# Editing a Minibinder Against a 4Fe-4S Protein

A methionine sits on the surface of our target, with leucines and a proline nearby and charged residues around them. The target is a 4Fe-4S single cluster protein from the Terrabacteria group, and a 73-residue minibinder meets it with its third and fourth helices.

Target sequence: MSAGGTALHVDWTRCRGRGLCTELFAERLARDEWGYPIARDGSGTRDVPVLPGERDAAADAVAMCPLQALRLVER

Starting binder: PSPDDIIRLVANGDERRARRLGKLHPDELEDAIMLAAREIRRLKLAGASAREIARAKRIGFMLTDIMREIMAQ

The predicted pose of the binder on its target:
């Protein structure tokens, strides 16, 4: 079981780089040079890991993205 | 109208007027959503009560719903 738990999936085809999710989930997300959310650890993944204590912040980012570019994924 | 004006309408329960202004001023609505997101984060970092945080979230969620309506046309 190599990747258990919750991840935040970023659909770059829907995102416009507004930085809203990085405001709400700054612990794991950063903005790239175009404003798009990327994993803060620099991995380039679109499935950003979410620790149990971080689920509320990740859920807020999902709920407040007007383009619906984010979703929580359970593994 | 300022982003704060739209936030105030939502906070006071005037959803109809907030929706109208947001549709007429989508750039200001976008700024309002960002301000609401920053307020939610600020309250969490300050250790605010769950009730205070939930109220701030309700405002932000309503603003986002309005923007989604605009985009769906």
């Amino acid at each position: 079981m190599s990747a258990g738990g919750t991840a935040l999936h970023v659909d770059w085809t829907r995102c416009r780089g507004r930085g809203l999710c990085t405001e709400l989930f700054a612990e794991r997300l950063a903005r790239d040079e175009w404003g798009y959310p990327i994993a803060r650890d620099g991995s380039g993944t679109r499935d950003v890991p979410v620790l149990p204590g971080e689920r509320d912040a990740a859920a807020d980012a999902v709920a407040m993205c007007p383009l619906q570019a984010l979703r929580l994924v359970e593994r | 109208p300022s982003p704060d004006d739209i936030i105030r309408l939502v906070a006071n329960g005037d959803e109809r007027r907030a929706r109208r202004l947001g549709k007429l001023h989508p750039d200001e609505l976008e700024d309002a959503i960002m301000l609401a997101a920053r307020e939610i984060r600020r309250l969490k970092l300050a250790g605010a009560s769950a009730r205070e945080i939930a109220r701030a979230k309700r405002i932000g969620f309503m603003l986002t719903d309005i923007m989604r309506e605009i985009m769906a046309q």

Every structure and outcome here is a prediction, with no measured affinity behind it. Each trial edits the best design so far, which we call the parent sequence.

## Trial 1: I33L

Binder I33, on helix 3, rests against target L20. Should we consider I33L a downgrade from the parent sequence?

No, it is predicted to be a lateral move, and we leave it aside. Leucine reaches target P66 as well as L20, but binder A37 loses touch with L20, so gain and loss may cancel.

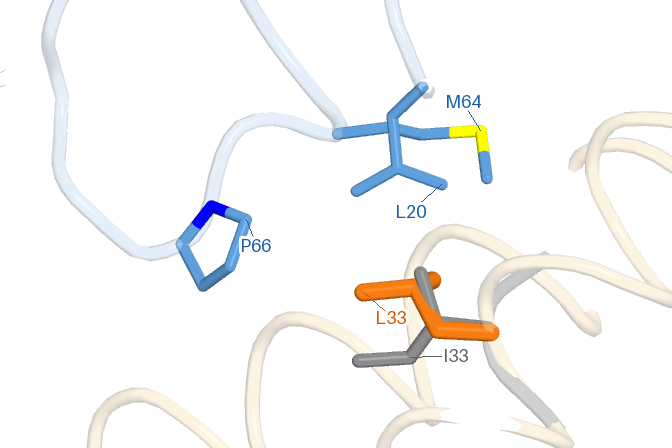
I33L beside target L20, M64 and P66, with the old side chain gray, the new one orange and target residues blue. Dashes in these pictures mark polar contacts in a single prediction; a bond that most other predictions lack is treated as absent in the text.

## Trial 2: E30D/I33L

Binder E30 lies against target R18 and forms a salt bridge with it, while I33 touches target L20. Can E30D/I33L out-bind the parent sequence?

Yes, in the prediction it can, and both edits carry forward. D30 keeps the bridge, and L33 again adds target P66. Since I33L alone ties, the shorter acid probably contributes, by itself or together with the leucine.

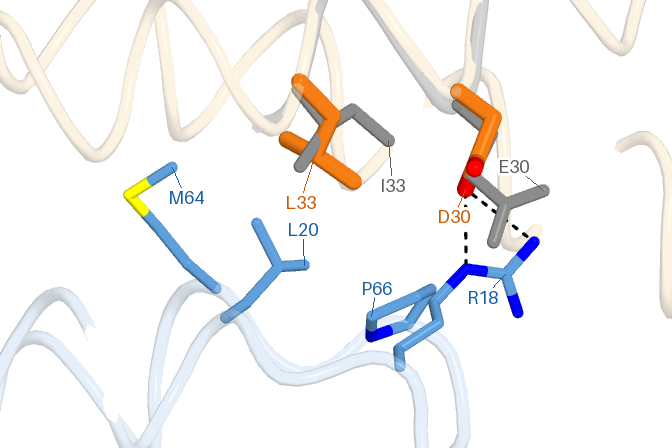
E30D/I33L with target R18, L20, M64 and P66.

## Trial 3: R38Y/G60V

Binder R38 pairs with target E23, and G60, on helix 4, grazes target M64. Would R38Y/G60V be preferred for engaging the target?

No, the parent sequence is predicted to bind far better. The variant has no reliable placement on the target. Losing a charge pair or crowding the methionine could each be responsible.

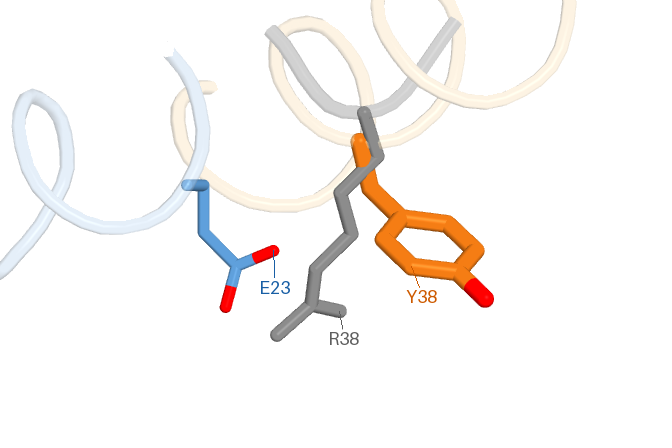
R38Y with target E23.

## Trial 4: D30I

Binder D30 forms a salt bridge with target R18. Is D30I a step down?

Yes, a predicted downgrade. Isoleucine still touches R18 but cannot answer its charge, which suggests that the acid matters more than contact alone.

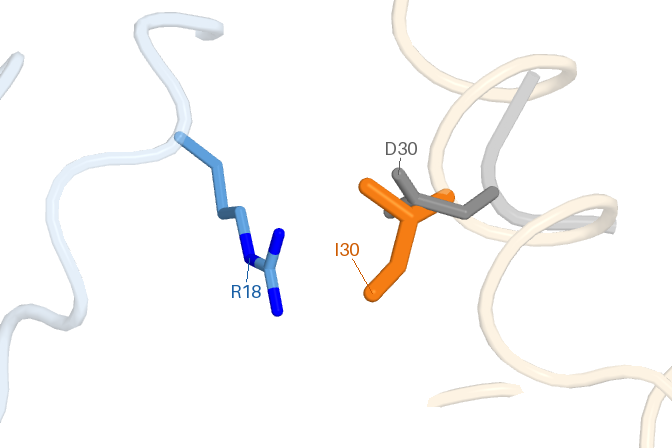
D30I with target R18.

## Trial 5: A36V/A37P

Binder A36 only brushes target M64, while A37 sits against target L24. Can A36V/A37P bind more tightly than the parent sequence?

No, it is predicted to fall short. P37 touches target L20 and L24, V36 has no lasting contact, and binder L33 loses target P66. Proline lacks the backbone NH that a helix uses for hydrogen bonding and may distort helix 3, though valine could share the blame.

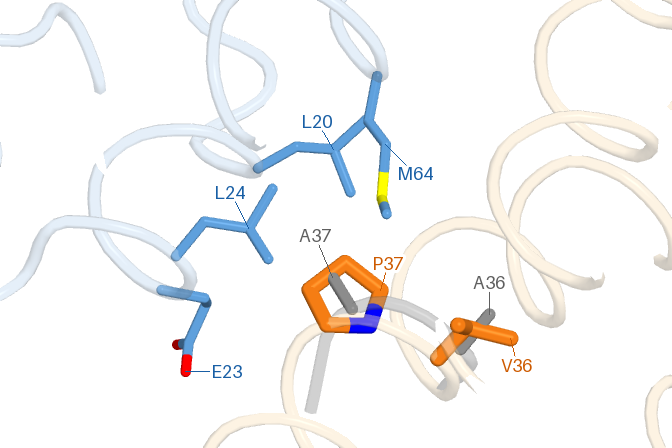
A36V/A37P with target L20, E23, L24 and M64.

## Trial 6: M34E/T64V

Binder M34 lies across target L20 and E23, and binder T64 meets target M64 and P66. Would we prefer M34E/T64V?

No, neither design is predicted to bind better, so the parent sequence stays. E34 gains a salt bridge to target R31 but approaches the like charge of target E23. V64 keeps only the methionine, and binder L33 and I40 lose hydrophobic contacts. The new bridge may just offset these costs.

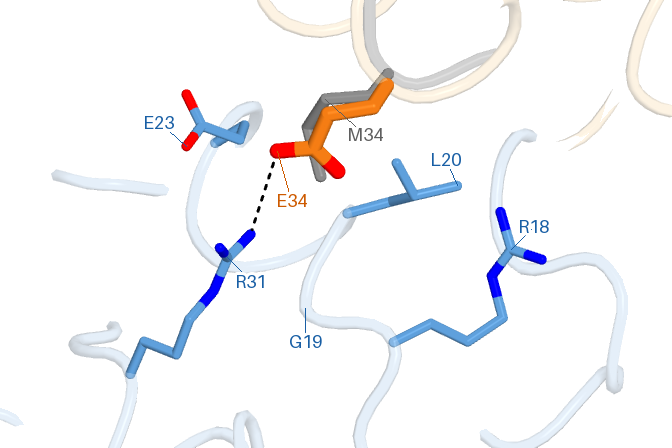
M34E with target R18, G19, L20, E23 and R31.

## Trial 7: A37L/K57W

Binder A37 touches target L24, and K57 bridges target D56 and D60. Can A37L/K57W outdo the parent sequence?

No, predicted binding falls far short, and no dependable complex emerges. Leucine adds bulk at a close contact and tryptophan removes a charge facing two acids, but this trial cannot separate the effects.

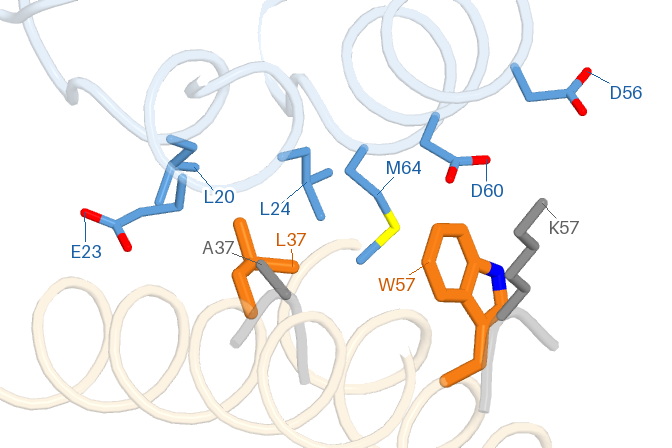
A37L/K57W with target L20, E23, L24, D56, D60 and M64.

## Trial 8: I40T/M67L

Binder I40 spans target L24 and M64, while binder M67 leans on target P66. Should I40T/M67L count as a downgrade?

Yes, modelled binding is weaker. L67 keeps the proline contact, but T40 reaches only L24. A smaller, polar side chain plausibly covers this hydrophobic patch less well, although neither edit is tested alone.

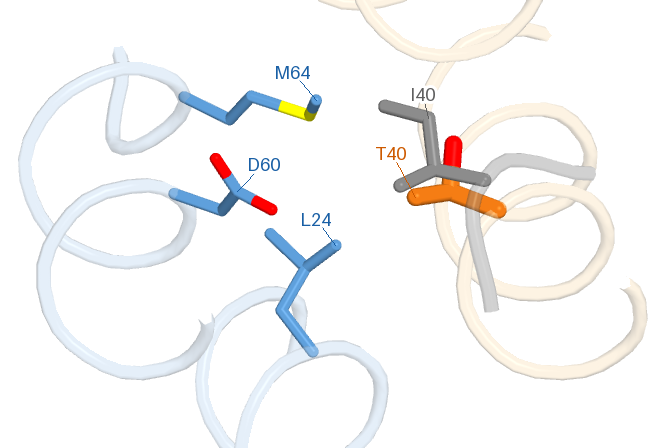
I40T with target L24, D60 and M64.

## Trial 9: R38K

Binder R38 both touches target E23 and pairs with its charge. Can R38K out-bind the parent sequence?

No, the prediction is a tie, and arginine stays. Lysine keeps the contact without the salt bridge, so that particular bridge seems dispensable, at least while the position remains positive.

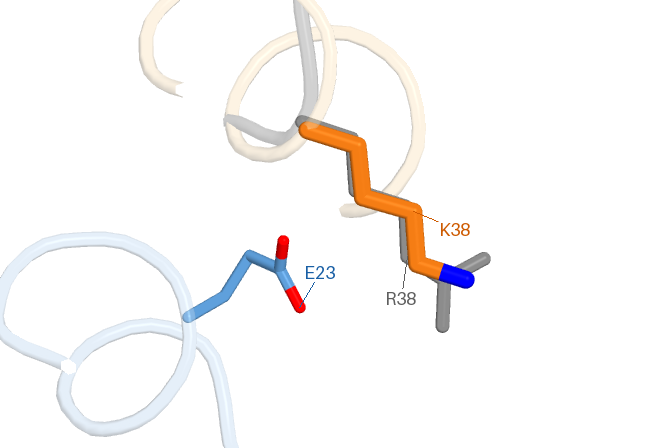
R38K with target E23.

## Trial 10: A36F/K57N

Binder A36 skims target M64, and K57 pairs with target D56 and D60. Would A36F/K57N be the better partner?

No, the parent sequence is expected to bind far better, and the variant's position is uncertain. As with K57W, a charge facing the aspartates disappears, but the bulky ring at binder position 36 could also be at fault.

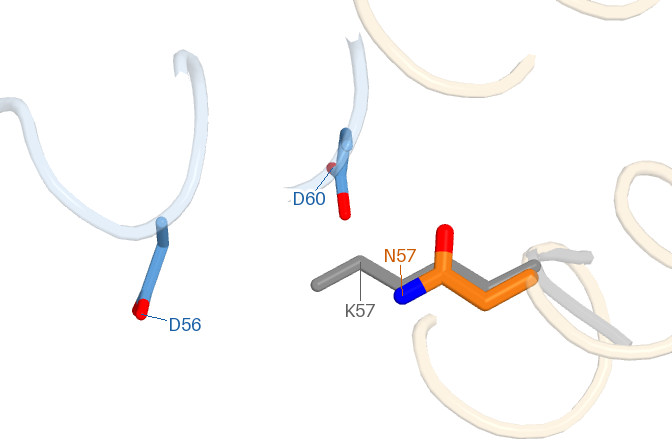
K57N with target D56 and D60.

## Trial 11: A37L

Binder A37 sets its methyl group against target L24. Is A37L by itself a downgrade?

Yes, a large one by prediction, even though leucine touches target L20, L24 and M64. The contacts alone do not explain this. Perhaps the space suits only a small residue, and a larger one keeps the helix from seating well.

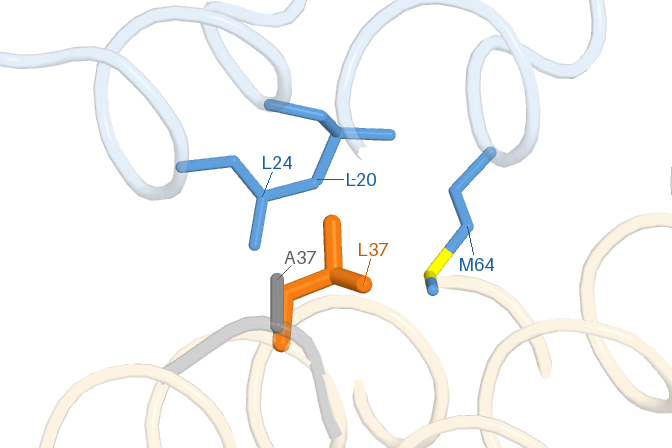
A37L with target L20, L24 and M64.

## Trial 12: F61R

Binder F61 covers target A63 and M64. Can F61R beat the parent sequence?

No, computed binding is level, and the edit is not kept. Arginine retains only A63, while binder T64 gains a hydrogen bond to the backbone of target M64, which may compensate.

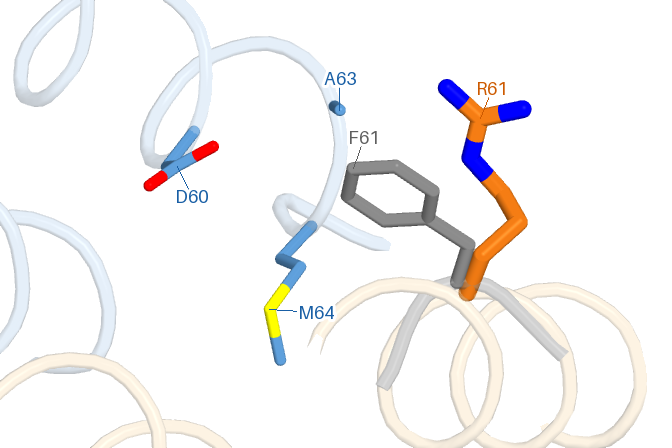
F61R with target D60, A63 and M64.

## Trial 13: K57R

Binder K57 bridges target D56 and D60 and lies along the latter. Would K57R be preferred?

No, neither has a predicted edge, so lysine remains. Arginine makes the same contacts, suggesting that positive charge counts for more here than the shape of the group carrying it.

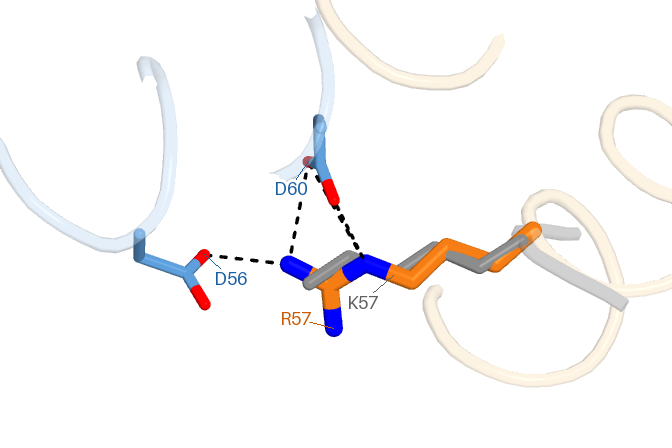
K57R with target D56 and D60.

## Trial 14: K44D/F61L

Binder K44 also bridges target D56 and D60, while F61 rests on target A63 and M64. Should we call K44D/F61L a downgrade?

Yes, it is predicted to bind less well. L61 preserves both contacts, but D44 finds no stable partner, and binder K57 loses its bridge to target D56. Placing an acid near two acids is the likelier cause, though the paired edits leave that unproven.

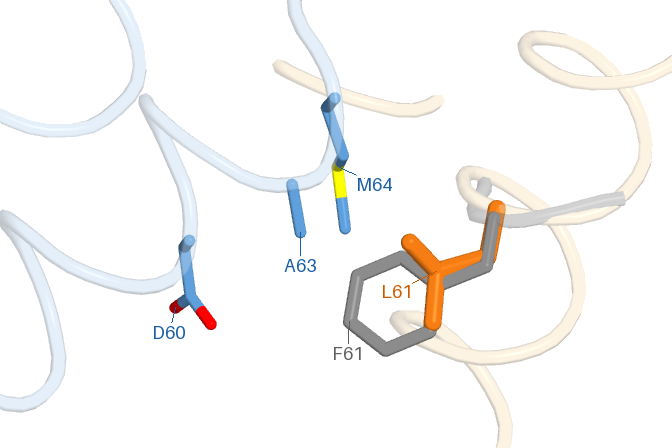
F61L with target D60, A63 and M64.

## Trial 15: L33F/A37R

Binder L33 contacts target L20 and P66, and A37 contacts target L24. Can L33F/A37R out-bind the parent sequence?

No, it falls far short in the prediction, with no trustworthy bound arrangement. A long, charged residue at 37 would plausibly fit poorly where leucine already fails, and the larger F33 may add crowding.

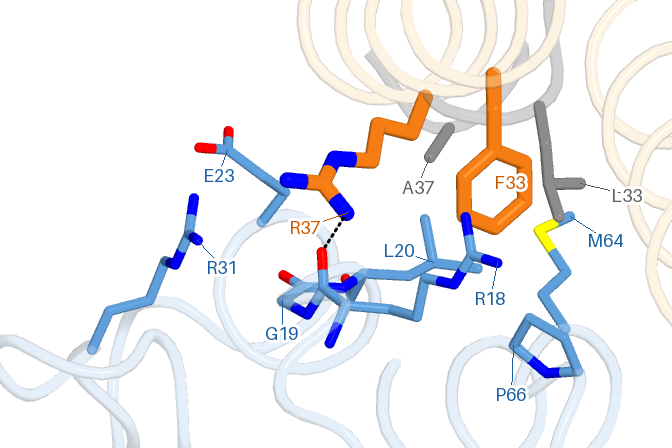
L33F/A37R with target R18, G19, L20, E23, R31, M64 and P66.

## Trial 16: F61Y/M62R

Binder F61 sits over target A63 and M64, whereas binder M62 has no consistent target contact. Would F61Y/M62R be preferred?

Yes, it is predicted to bind better, and both edits join the parent sequence. Tyrosine keeps the ring's contacts and adds a hydrogen bond to target D60. That bond is an appealing explanation, but R62, though it too lacks a regular partner, could help through overall charge or helix stability.

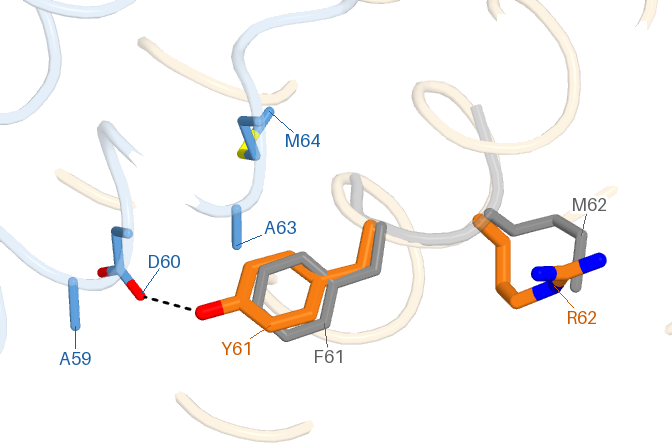
F61Y/M62R with target A59, D60, A63 and M64.

## Trial 17: M67E

Binder M67 rests on target P66. Is M67E a downgrade from the parent sequence?

No, it is a large predicted upgrade, and we keep it. Glutamate still touches the proline and adds a salt bridge to target R18. Binder R68 regains a hydrogen bond to the backbone of target V62, while binder M71 loses target L67. The gain probably comes from holding R18 between two binder acids, D30 and E67, one from each helix.

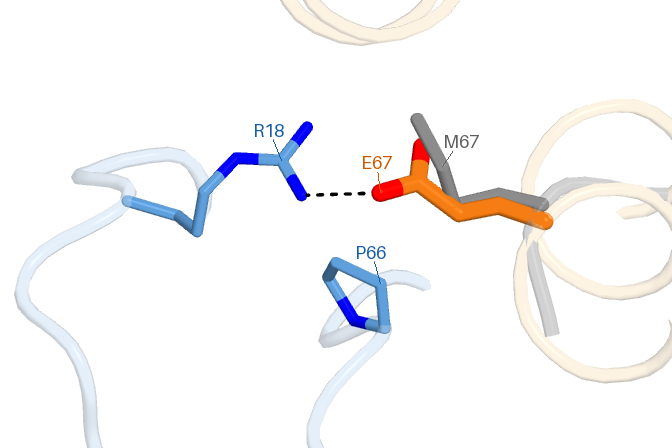
M67E with target R18 and P66.

## The design with E30D/I33L/F61Y/M62R/M67E

The best design overall carries these five edits and is predicted to bind far better than the starting binder, with a confidently modelled interface.

Final binder: PSPDDIIRLVANGDERRARRLGKLHPDELDDALMLAAREIRRLKLAGASAREIARAKRIGYRLTDIEREIMAQ

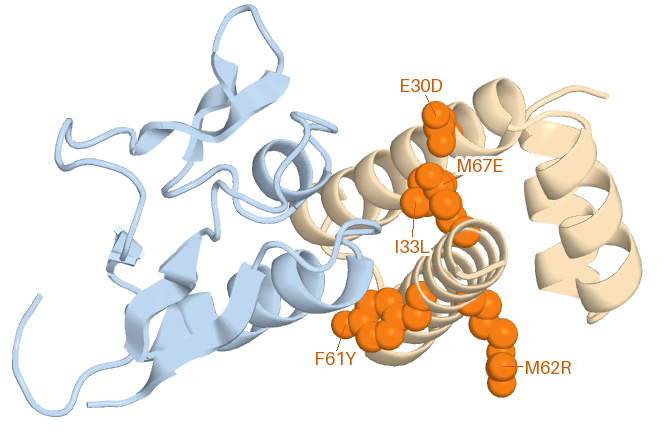
The whole final complex, with the target pale blue, the binder pale orange and side chains that differ from the start as orange spheres.

## What this target wants

The predictions favor a hydrophobic center flanked by matched charges. Binder L33, M34, A37 and I40 cover target L20, L24, M64 and P66, and alanine fares best of the residues tried at 37. Binder R68, never edited, hydrogen-bonds to the backbone of target V62, A63 and C65.

On one flank, the predictions favor acids facing target R18: aspartate at binder position 30 and glutamate at 67. On the other, they favor positive residues at binder positions 44 and 57 facing target D56 and D60, with lysine or arginine serving at 57. Binder position 61 tolerates arginine, but the favored design has tyrosine, introduced alongside R62, reaching both the hydrophobic patch and target D60.

Within the binder, the predictions argue against bulk at 37 and against removing the acid at 30. Less certainly, because the edits come in pairs, they also discourage proline in helix 3, a small polar residue at 40, and loss of positive charge at 38, 44 or 57.